Designing a minibinder for a PadR family transcriptional regulator

The target is a PadR family transcriptional regulator from Acidobacteriota.

Target sequence: MTSLPDTVTREILLSFWKVHILHHAEERVIYGQWIANELRRHGYNISPGTLYPLLKRMELNGWLKCSQSPRAGAHARKEYRLTKEGARILTLIRAQVEQLYREVVEEVRDYRRRASPTR

Starting binder sequence: SLSREEKIEIAKRIIRKRAEFLEKEAKENGVDFKFDDDQEKFFSKAIEAGADDPSSLASFDFSSFIAGSSPSSQLTLGLLLSGVVLVLQFFSDD

A model of the two together, with the target as the first chain:
């Protein structure tokens, strides 16, 4: 969206990054580097300086629970899993995405087809 | 074809309908979210400005506006903002 202000684009990206993190945390325990690579696969280039504070904030919000990996030594890494509160948020977000699709794509398209914009 | 006023009214209707749905779903799932009059006014003004020119959204400080809301509301409002952008983009798309 080349015509959008950077601040608006960043707010949208932050929201979608949170959604993807919650989604993957439902399926598995996640790590910082793993989720960075996963987001990159979906076309999102998130820096470590943005990602790690975001994960911390999601932990503080109570959506993720952090633990140390079972790896030995100085290279132990933080692992994150979905909490019950995180699962509740994810359920709401899924409903939002479904409704957004219906209303933006289907309703606006149907409105154009009928040639009566007052409906 | 759709006039500017018609596009704005469609976008406002979609956002209001989305917000009502989200309040219901949030209540049913125990998630804190409310879409009050101040939020409705903010999004309405953003839709009006963005319908003229999406770059006009730069005058709206979304981060500061939502920062006073709970974390669940901040995420929900951020996704609602993406809805505004999608609607405006849809009307601009060839």
């Amino acid at each position: 969206m080349t015509s959008l202000p950077d601040t608006v684009t960043r707010e949208i990206l932050l929201s979608f990054w949170k959604v993807h993190i919650l989604h993957h945390a439902e399926e598995r325990v996640i790590y910082g580097q793993w989720i960075a690579n996963e987001l990159r696969r979906h076309g999102y280039n998130i820096s470590p300086g943005t990602l790690y504070p975001l994960l911390k904030r999601m932990e503080l919000n109570g959506w993720l629970k952090c633990s140390q990996s079972p790896r030995a030594g100085a290279h132990a890494r933080k692992e994150y899993r979905l909490t019950k509160e995180g699962a509740r948020i994810l359920t709401l977000i899924r409903a939002q995405v479904e409704q957004l699709y219906r209303e933006v794509v289907e309703e606006v398209r149907d409105y154009r087809r009928r040639a009566s914009p007052t409906r | 074809s759709l006039s500017r006023e018609e596009k704005i009214e469609i976008a406002k209707r979609i956002i209001r309908k989305r917000a009502e749905f989200l309040e219901k779903e949030a209540k049913e799932n125990g998630v804190d979210f409310k879409f009050d009059d101040d939020q409705e006014k903010f999004f309405s003004k953003a839709i009006e400005a963005g319908a003229d020119d999406p770059s006009s959204l730069a005058s709206f400080d979304f981060s500061s506006f939502i920062a006073g809301s709970s974390p669940s509301s901040q995420l929900t409002l951020g996704l609602l903002l993406s809805g505004v952008v999608l609607v405006l983009q849809f009307f601009s798309d060839d």

Every structure and binding effect described here is computed rather than measured.

What does T76K+S82P, in the binder's fifth helix, do to the starting design, our first reference? Prediction: a large loss. In the reference, binder T76 makes a backbone hydrogen bond to target Q96, and binder S82 rests against target I12 and F16. The candidate cannot be placed reliably on the target. Proline may disrupt the helix, though the lysine could also contribute.

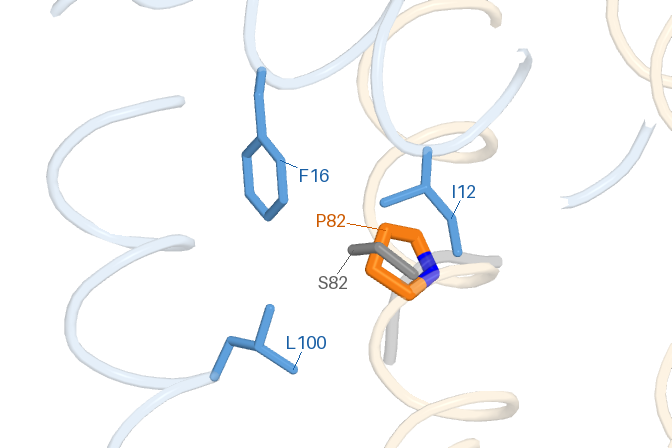
S82P near target I12, F16 and L100, with the old side chain in gray, the new one in orange and target residues in blue. In every panel, a dashed line is a polar contact in that particular model; only those that persist from model to model count as bonds in the text.

What if the pair is A67S+S82P? Prediction: binding is again much weaker. Binder A67, in helix 4, has no consistent contact to lose, yet the model finds no convincing complex. The shared proline is the likeliest cause, since it removes a backbone hydrogen bond within a helix that lies on the target.

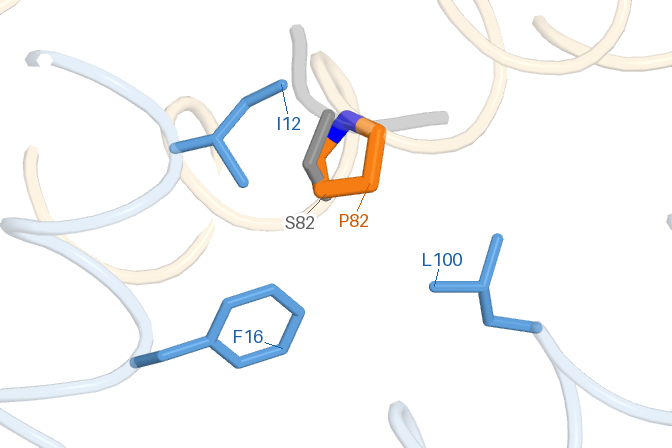
S82P beside target I12, F16 and L100.

How does E6D+Q89K+F91Y, near the binder's two ends, compare? Prediction: about level. Binder D6 picks up target Y111, binder K89 hydrogen bonds to the backbone of target T2, and binder Y91 sits on target V108 as the phenylalanine did. Binder P71 and F90 lose contacts with target W63 and R112 respectively, perhaps cancelling the additions. The reference stays.

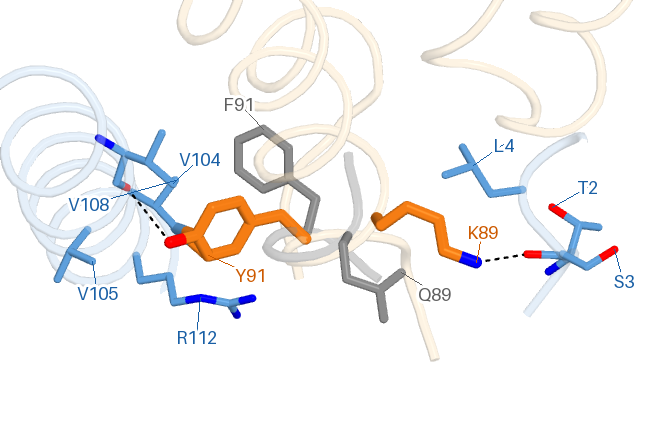
F91Y and Q89K with target T2, L4, V108 and R112.

What comes of R13L+F21M+S63D, in helices 1 and 4? Prediction: a large loss, with no dependable placement. In the reference, binder R13 forms a salt bridge with target E107, binder F21 lies on target A95 and Q99, and binder S63 hydrogen bonds to target E11. The changes remove a positive charge and a ring and may set an acid against that glutamate, but their effects cannot be separated.

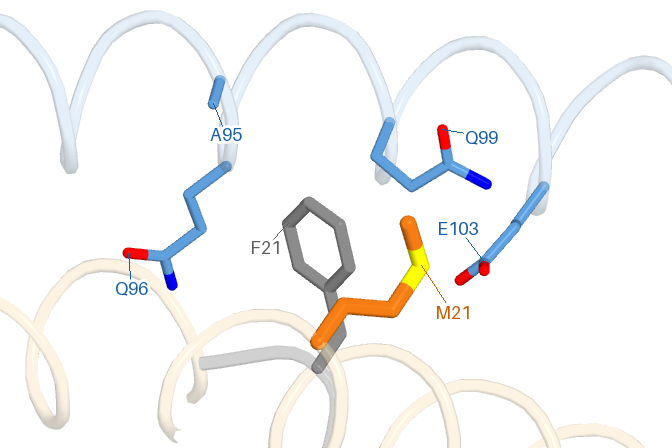
F21M near target A95, Q96, Q99 and E103.

And E25L+I66E, in the same two helices? Prediction: weaker binding. Binder E25 only grazes target L92, as binder I66 does target E11. The candidate's position is uncertain, so repulsion between the new glutamate and target E11 is only a plausible explanation.

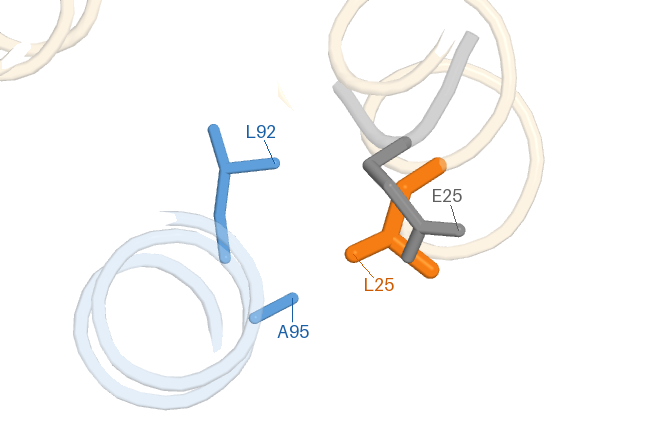
E25L beside target L92 and A95.

How does the binder respond to L22E+S63G+L79A? Prediction: binding is far weaker, and no clear arrangement emerges. Binder L79 normally nestles among target S15, F16, V19, I93 and Q96, a patch that alanine would cover poorly. The candidate also puts a charge where binder L22 meets target L92 and Q96, and removes the serine hydroxyl near target E11. Any of these could matter.

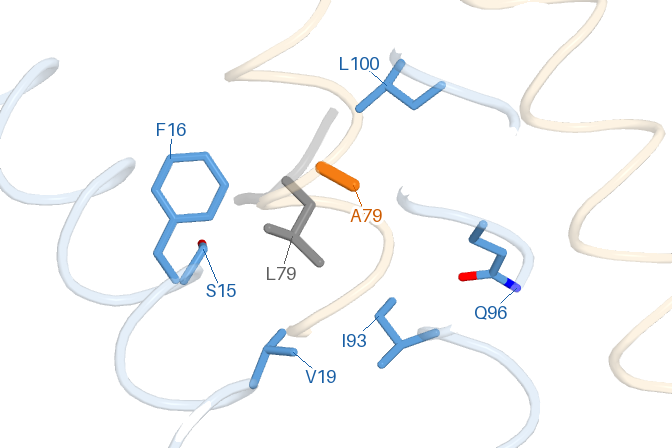
L79A among target S15, F16, V19, I93 and Q96.

What about S72E+T76L, early in helix 5? Prediction: essentially no change. Binder E72 lies more fully against target W63 and I89, while binder L76 trades the backbone hydrogen bond to target Q96 for hydrophobic contact with target I89 and L92. The exchange appears even and is not kept.

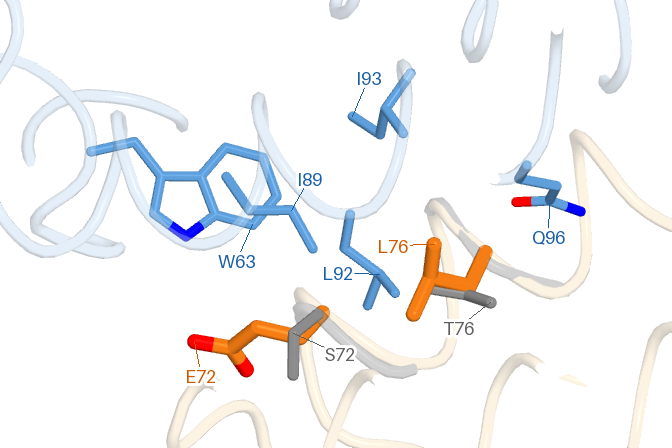
T76L and S72E with target W63, I89, L92 and Q96.

Where does S72A+G83L, also in helix 5, land? Prediction: a loss. Binder A72 skims target W63 and I89 just as serine did. Binder L83 reaches target L100 and binder R18 gains a salt bridge to target E103, but binder L86 leaves target V104. These contacts do not clearly explain the result.

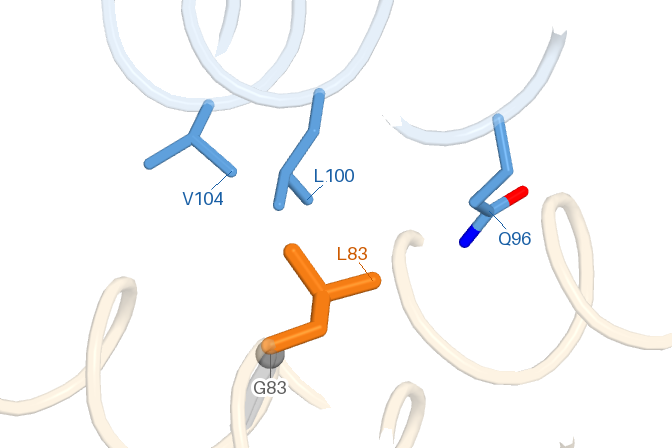
G83L near target Q96, L100 and V104.

What follows from I14K+F90K, in helices 1 and 5? Prediction: stronger binding. Binder F90 lay on target V108 and made a backbone hydrogen bond to target R112, whereas the lysine forms a salt bridge with target E107. Binder K14 has no lasting contact here, but helix 1 rearranges its partners: R18 pairs with target E103, and R13 releases target E107. Contacts with target T91 and A95 appear as those with Y111 go. Added positive charge plausibly suits this acidic stretch of the target. Both changes enter the reference.

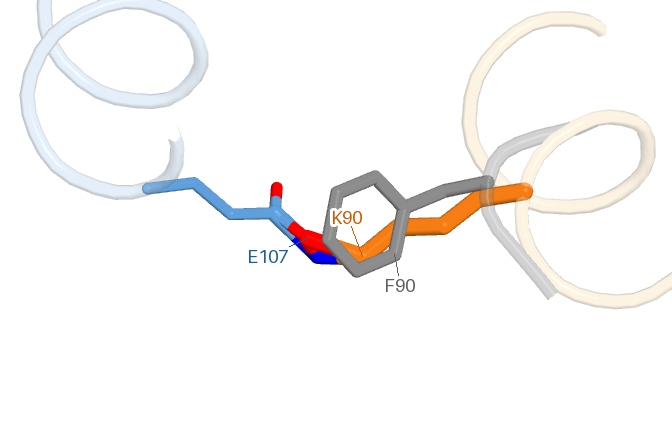
F90K beside target E107, with the old binder laid onto the new pose.

Against this reference, how does L22M+L79F+Q89M fare? Prediction: much the same. Binder F79 keeps most of the leucine's neighbors, exchanging target Q96 for V97 and L100, so the site seems to have room for a ring. Binder M22 holds target Q96 but loses L92, and binder M89 remains peripheral. None is carried forward.

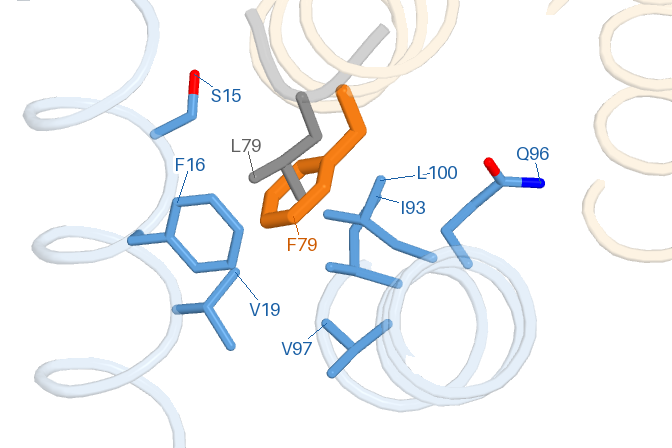
L79F among target F16, V19, I93, V97 and L100.

What is the effect of Q74E+L79V+S82E, all in helix 5? Prediction: binding weakens. Binder E74 gains salt bridges to target K18 and R57 and a hydrogen bond to N61. However, binder V79 no longer reaches target S15, F16 or V19, and binder E82 sets a charge against target I12 and F16. Poorer filling and an acid on a hydrophobic surface probably outweigh the new polar contacts.

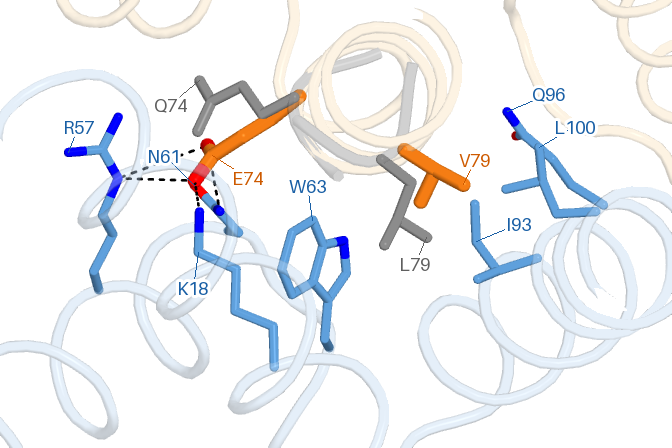
L79V and Q74E with target K18, R57, N61, I93 and Q96.

Staying on that helix, what does G78L+L86V+K90Q bring? Prediction: a large loss. Binder Q90 gives up the salt bridge to target E107, binder V86 moves from target L100 to V104, and binder L78 adds bulk while only brushing target E11 and S15. Contacts with target T2, P5 and T91 also disappear, so the cost may extend beyond the missing charge.

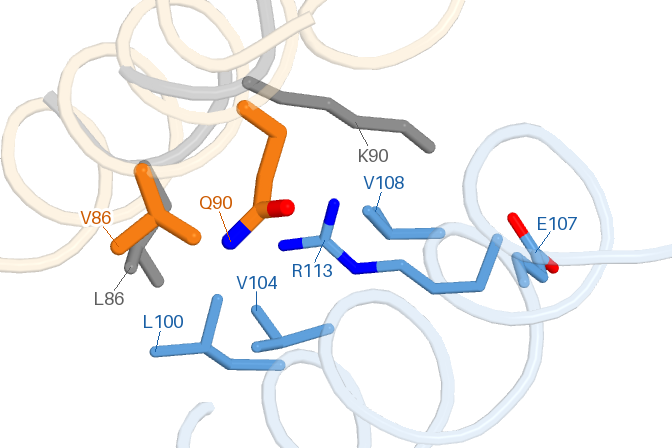
K90Q and L86V near target L100, V104, E107 and V108.

How about D53I+L75T, in a loop and helix 5? Prediction: much weaker binding, without a trustworthy model of the complex. In the reference, binder D53 hydrogen bonds to target T2, and binder L75 fits among target S15, K18, V19, W63 and I93. Threonine is probably too small and polar for that site, although the loop change may share the blame.

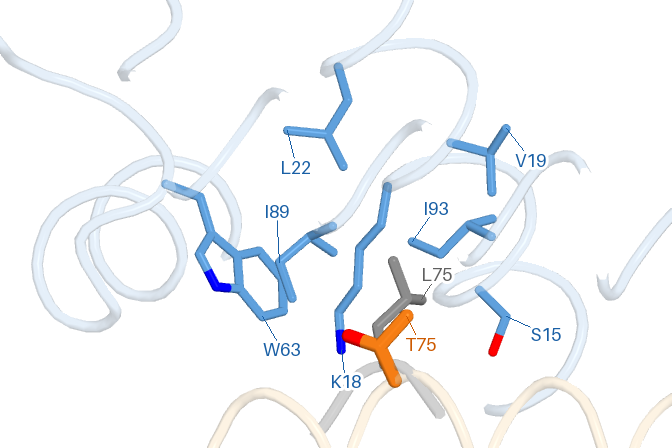
L75T among target S15, K18, V19, W63 and I93.

What happens with F21L+V85M, in helices 1 and 5? Prediction: a loss. Binder M85 adds target V8 to its contacts with L4 and I12, but binder L21 loses the ring's hold on target A95 and Q99. Binder E25 also leaves target A95. The smaller side chain may let helix 1 loosen, though neither change is tested alone.

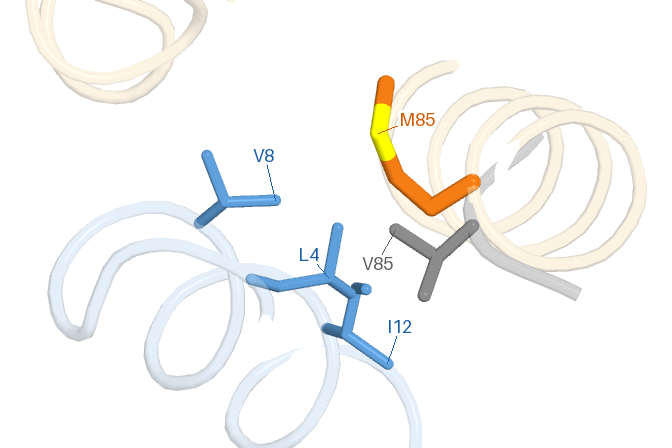
V85M beside target L4, V8 and I12.

Where does E25Y+F62I+S63R leave things? Prediction: binding is weaker than the reference's. Binder Y25 spreads over target T91, L92 and A95, and binder I62 touches target V8 and E11. Binder R63 stays against target E11 but loses the serine's hydrogen bond and forms no salt bridge. Contacts with target T2, V19 and I89 fall away elsewhere, which may outweigh the extra packing.

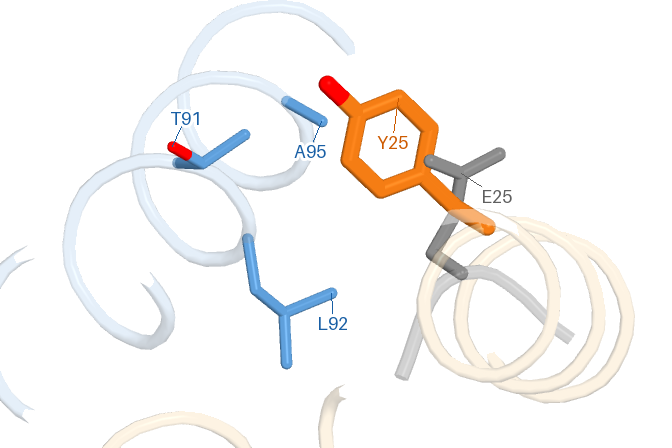
E25Y with target T91, L92 and A95.

What does E25K+P54L+L75I do, across helices 1, 3 and 5? Prediction: a gain. Binder K25 stays on target A95, and binder L54 only skims target S3 and P5. Binder I75 keeps target K18, W63 and I93 while giving up S15 and V19, and neighboring binder T76 settles against target Q96. The contacts offer no obvious cause, but the candidate becomes the reference.

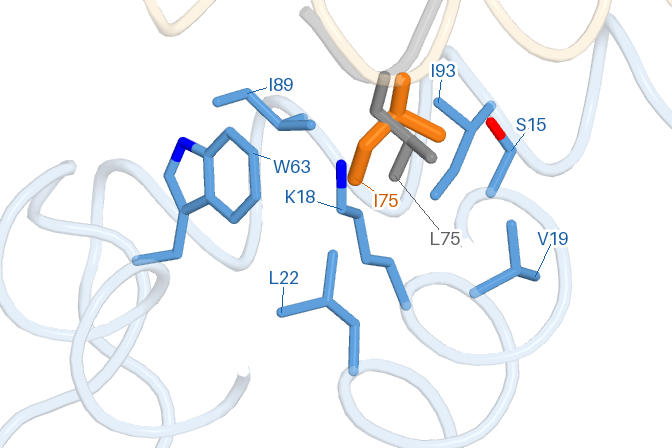
L75I among target S15, K18, V19, W63 and I93.

How does A26G+I66E+S72N turn out? Prediction: far weaker binding. Binder I66 now rests on target E11, so the glutamate brings like charges together. Binder G26 largely loses the alanine's contact with target L92 and may destabilize helix 1, while binder N72 moves onto target I89. Both candidates carrying I66E show predicted losses, which supports repulsion as a cause without isolating it.

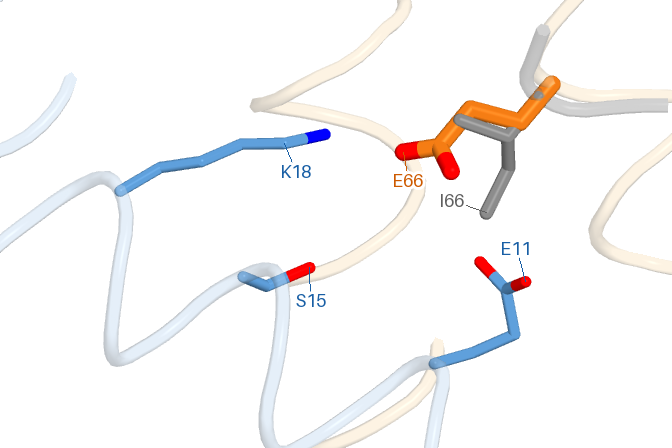
I66E near target E11, S15 and K18.

And V31I+S72A, in a loop and helix 5? Prediction: binding strengthens. Binder I31 meets the same target R88, I89 and L92 as valine, and binder A72 lightly touches target W63 and I89. Elsewhere, binder L22 and L79 pick up target L92 and S15 respectively, and binder Q74 gains a backbone hydrogen bond to target K18. Since S72A earlier accompanied a predicted loss, a snugger fit from isoleucine is a tempting but unproven explanation. The reference takes both changes.

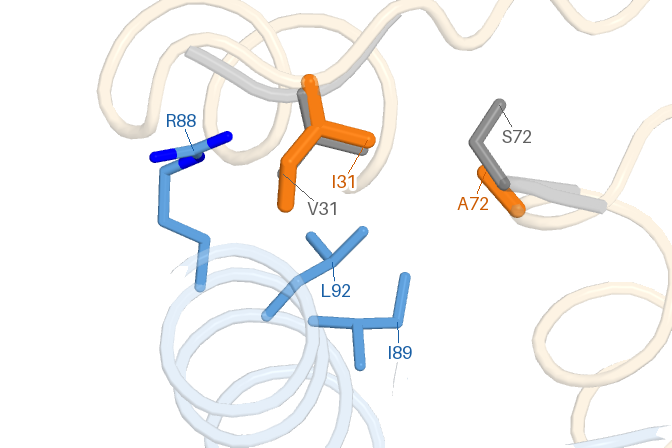
V31I and S72A with target R88, I89 and L92.

What does L80I+G83L do in helix 5? Prediction: no appreciable change. Binder I80 remains at the edge of target Q96. Binder L83 reaches target L100 and E103, but binder L86 loses target L100, so one contact may simply replace another. Binder K14, paired with target E107 in the reference, switches to target E103. The reference stands.

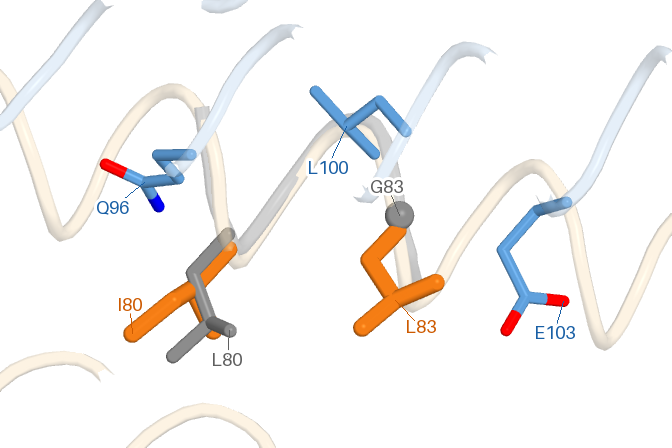
G83L and L80I beside target Q96, L100 and E103.

The best design overall therefore carries I14K+E25K+V31I+P54L+S72A+L75I+F90K. Its predicted binding is much stronger than the starting design's, and its interface is modelled with confidence.

Final binder sequence: SLSREEKIEIAKRKIRKRAEFLEKKAKENGIDFKFDDDQEKFFSKAIEAGADDLSSLASFDFSSFIAGSSPASQITLGLLLSGVVLVLQKFSDD

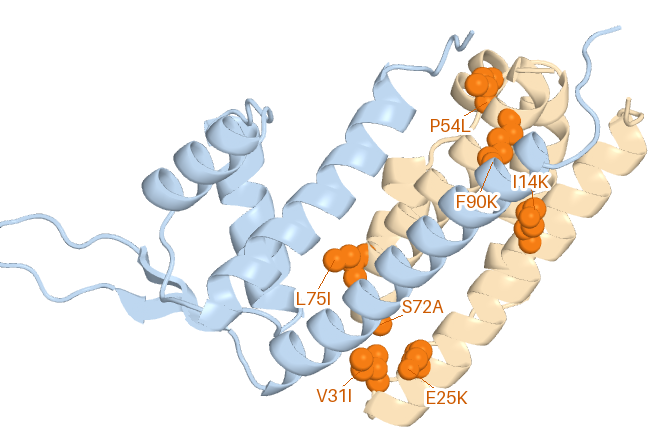
The whole final complex, with the target in pale blue, the binder in pale orange and side chains that differ from the start as orange spheres.

For this target, the predictions favor an unbroken, largely hydrophobic helix 5. That means leucine or isoleucine at binder position 75 against target W63 and I93, and leucine or phenylalanine at binder position 79 against target F16, V19 and I93. Binder L81, S82 and V85 cover target I12, and binder L86 covers target L100. Alongside them, binder F21, L22, A26 and I31 provide a nonpolar face for the target helix from R88 to Q99, while binder L57, A58 and F62 rest on target P5 and V8. Positive side chains at binder positions 14, 18 and 90 are favored opposite target E103 and E107.

Because the changes come in groups, what to avoid is inferred. In the binder, the predictions disfavor proline or glutamate at 82, an acid at 66 beside target E11, smaller side chains at 21, 26, 75 or 79, and removal of the charge at 90. They favor keeping the hydrophobic sites filled and the charges complementary over simply adding contacts.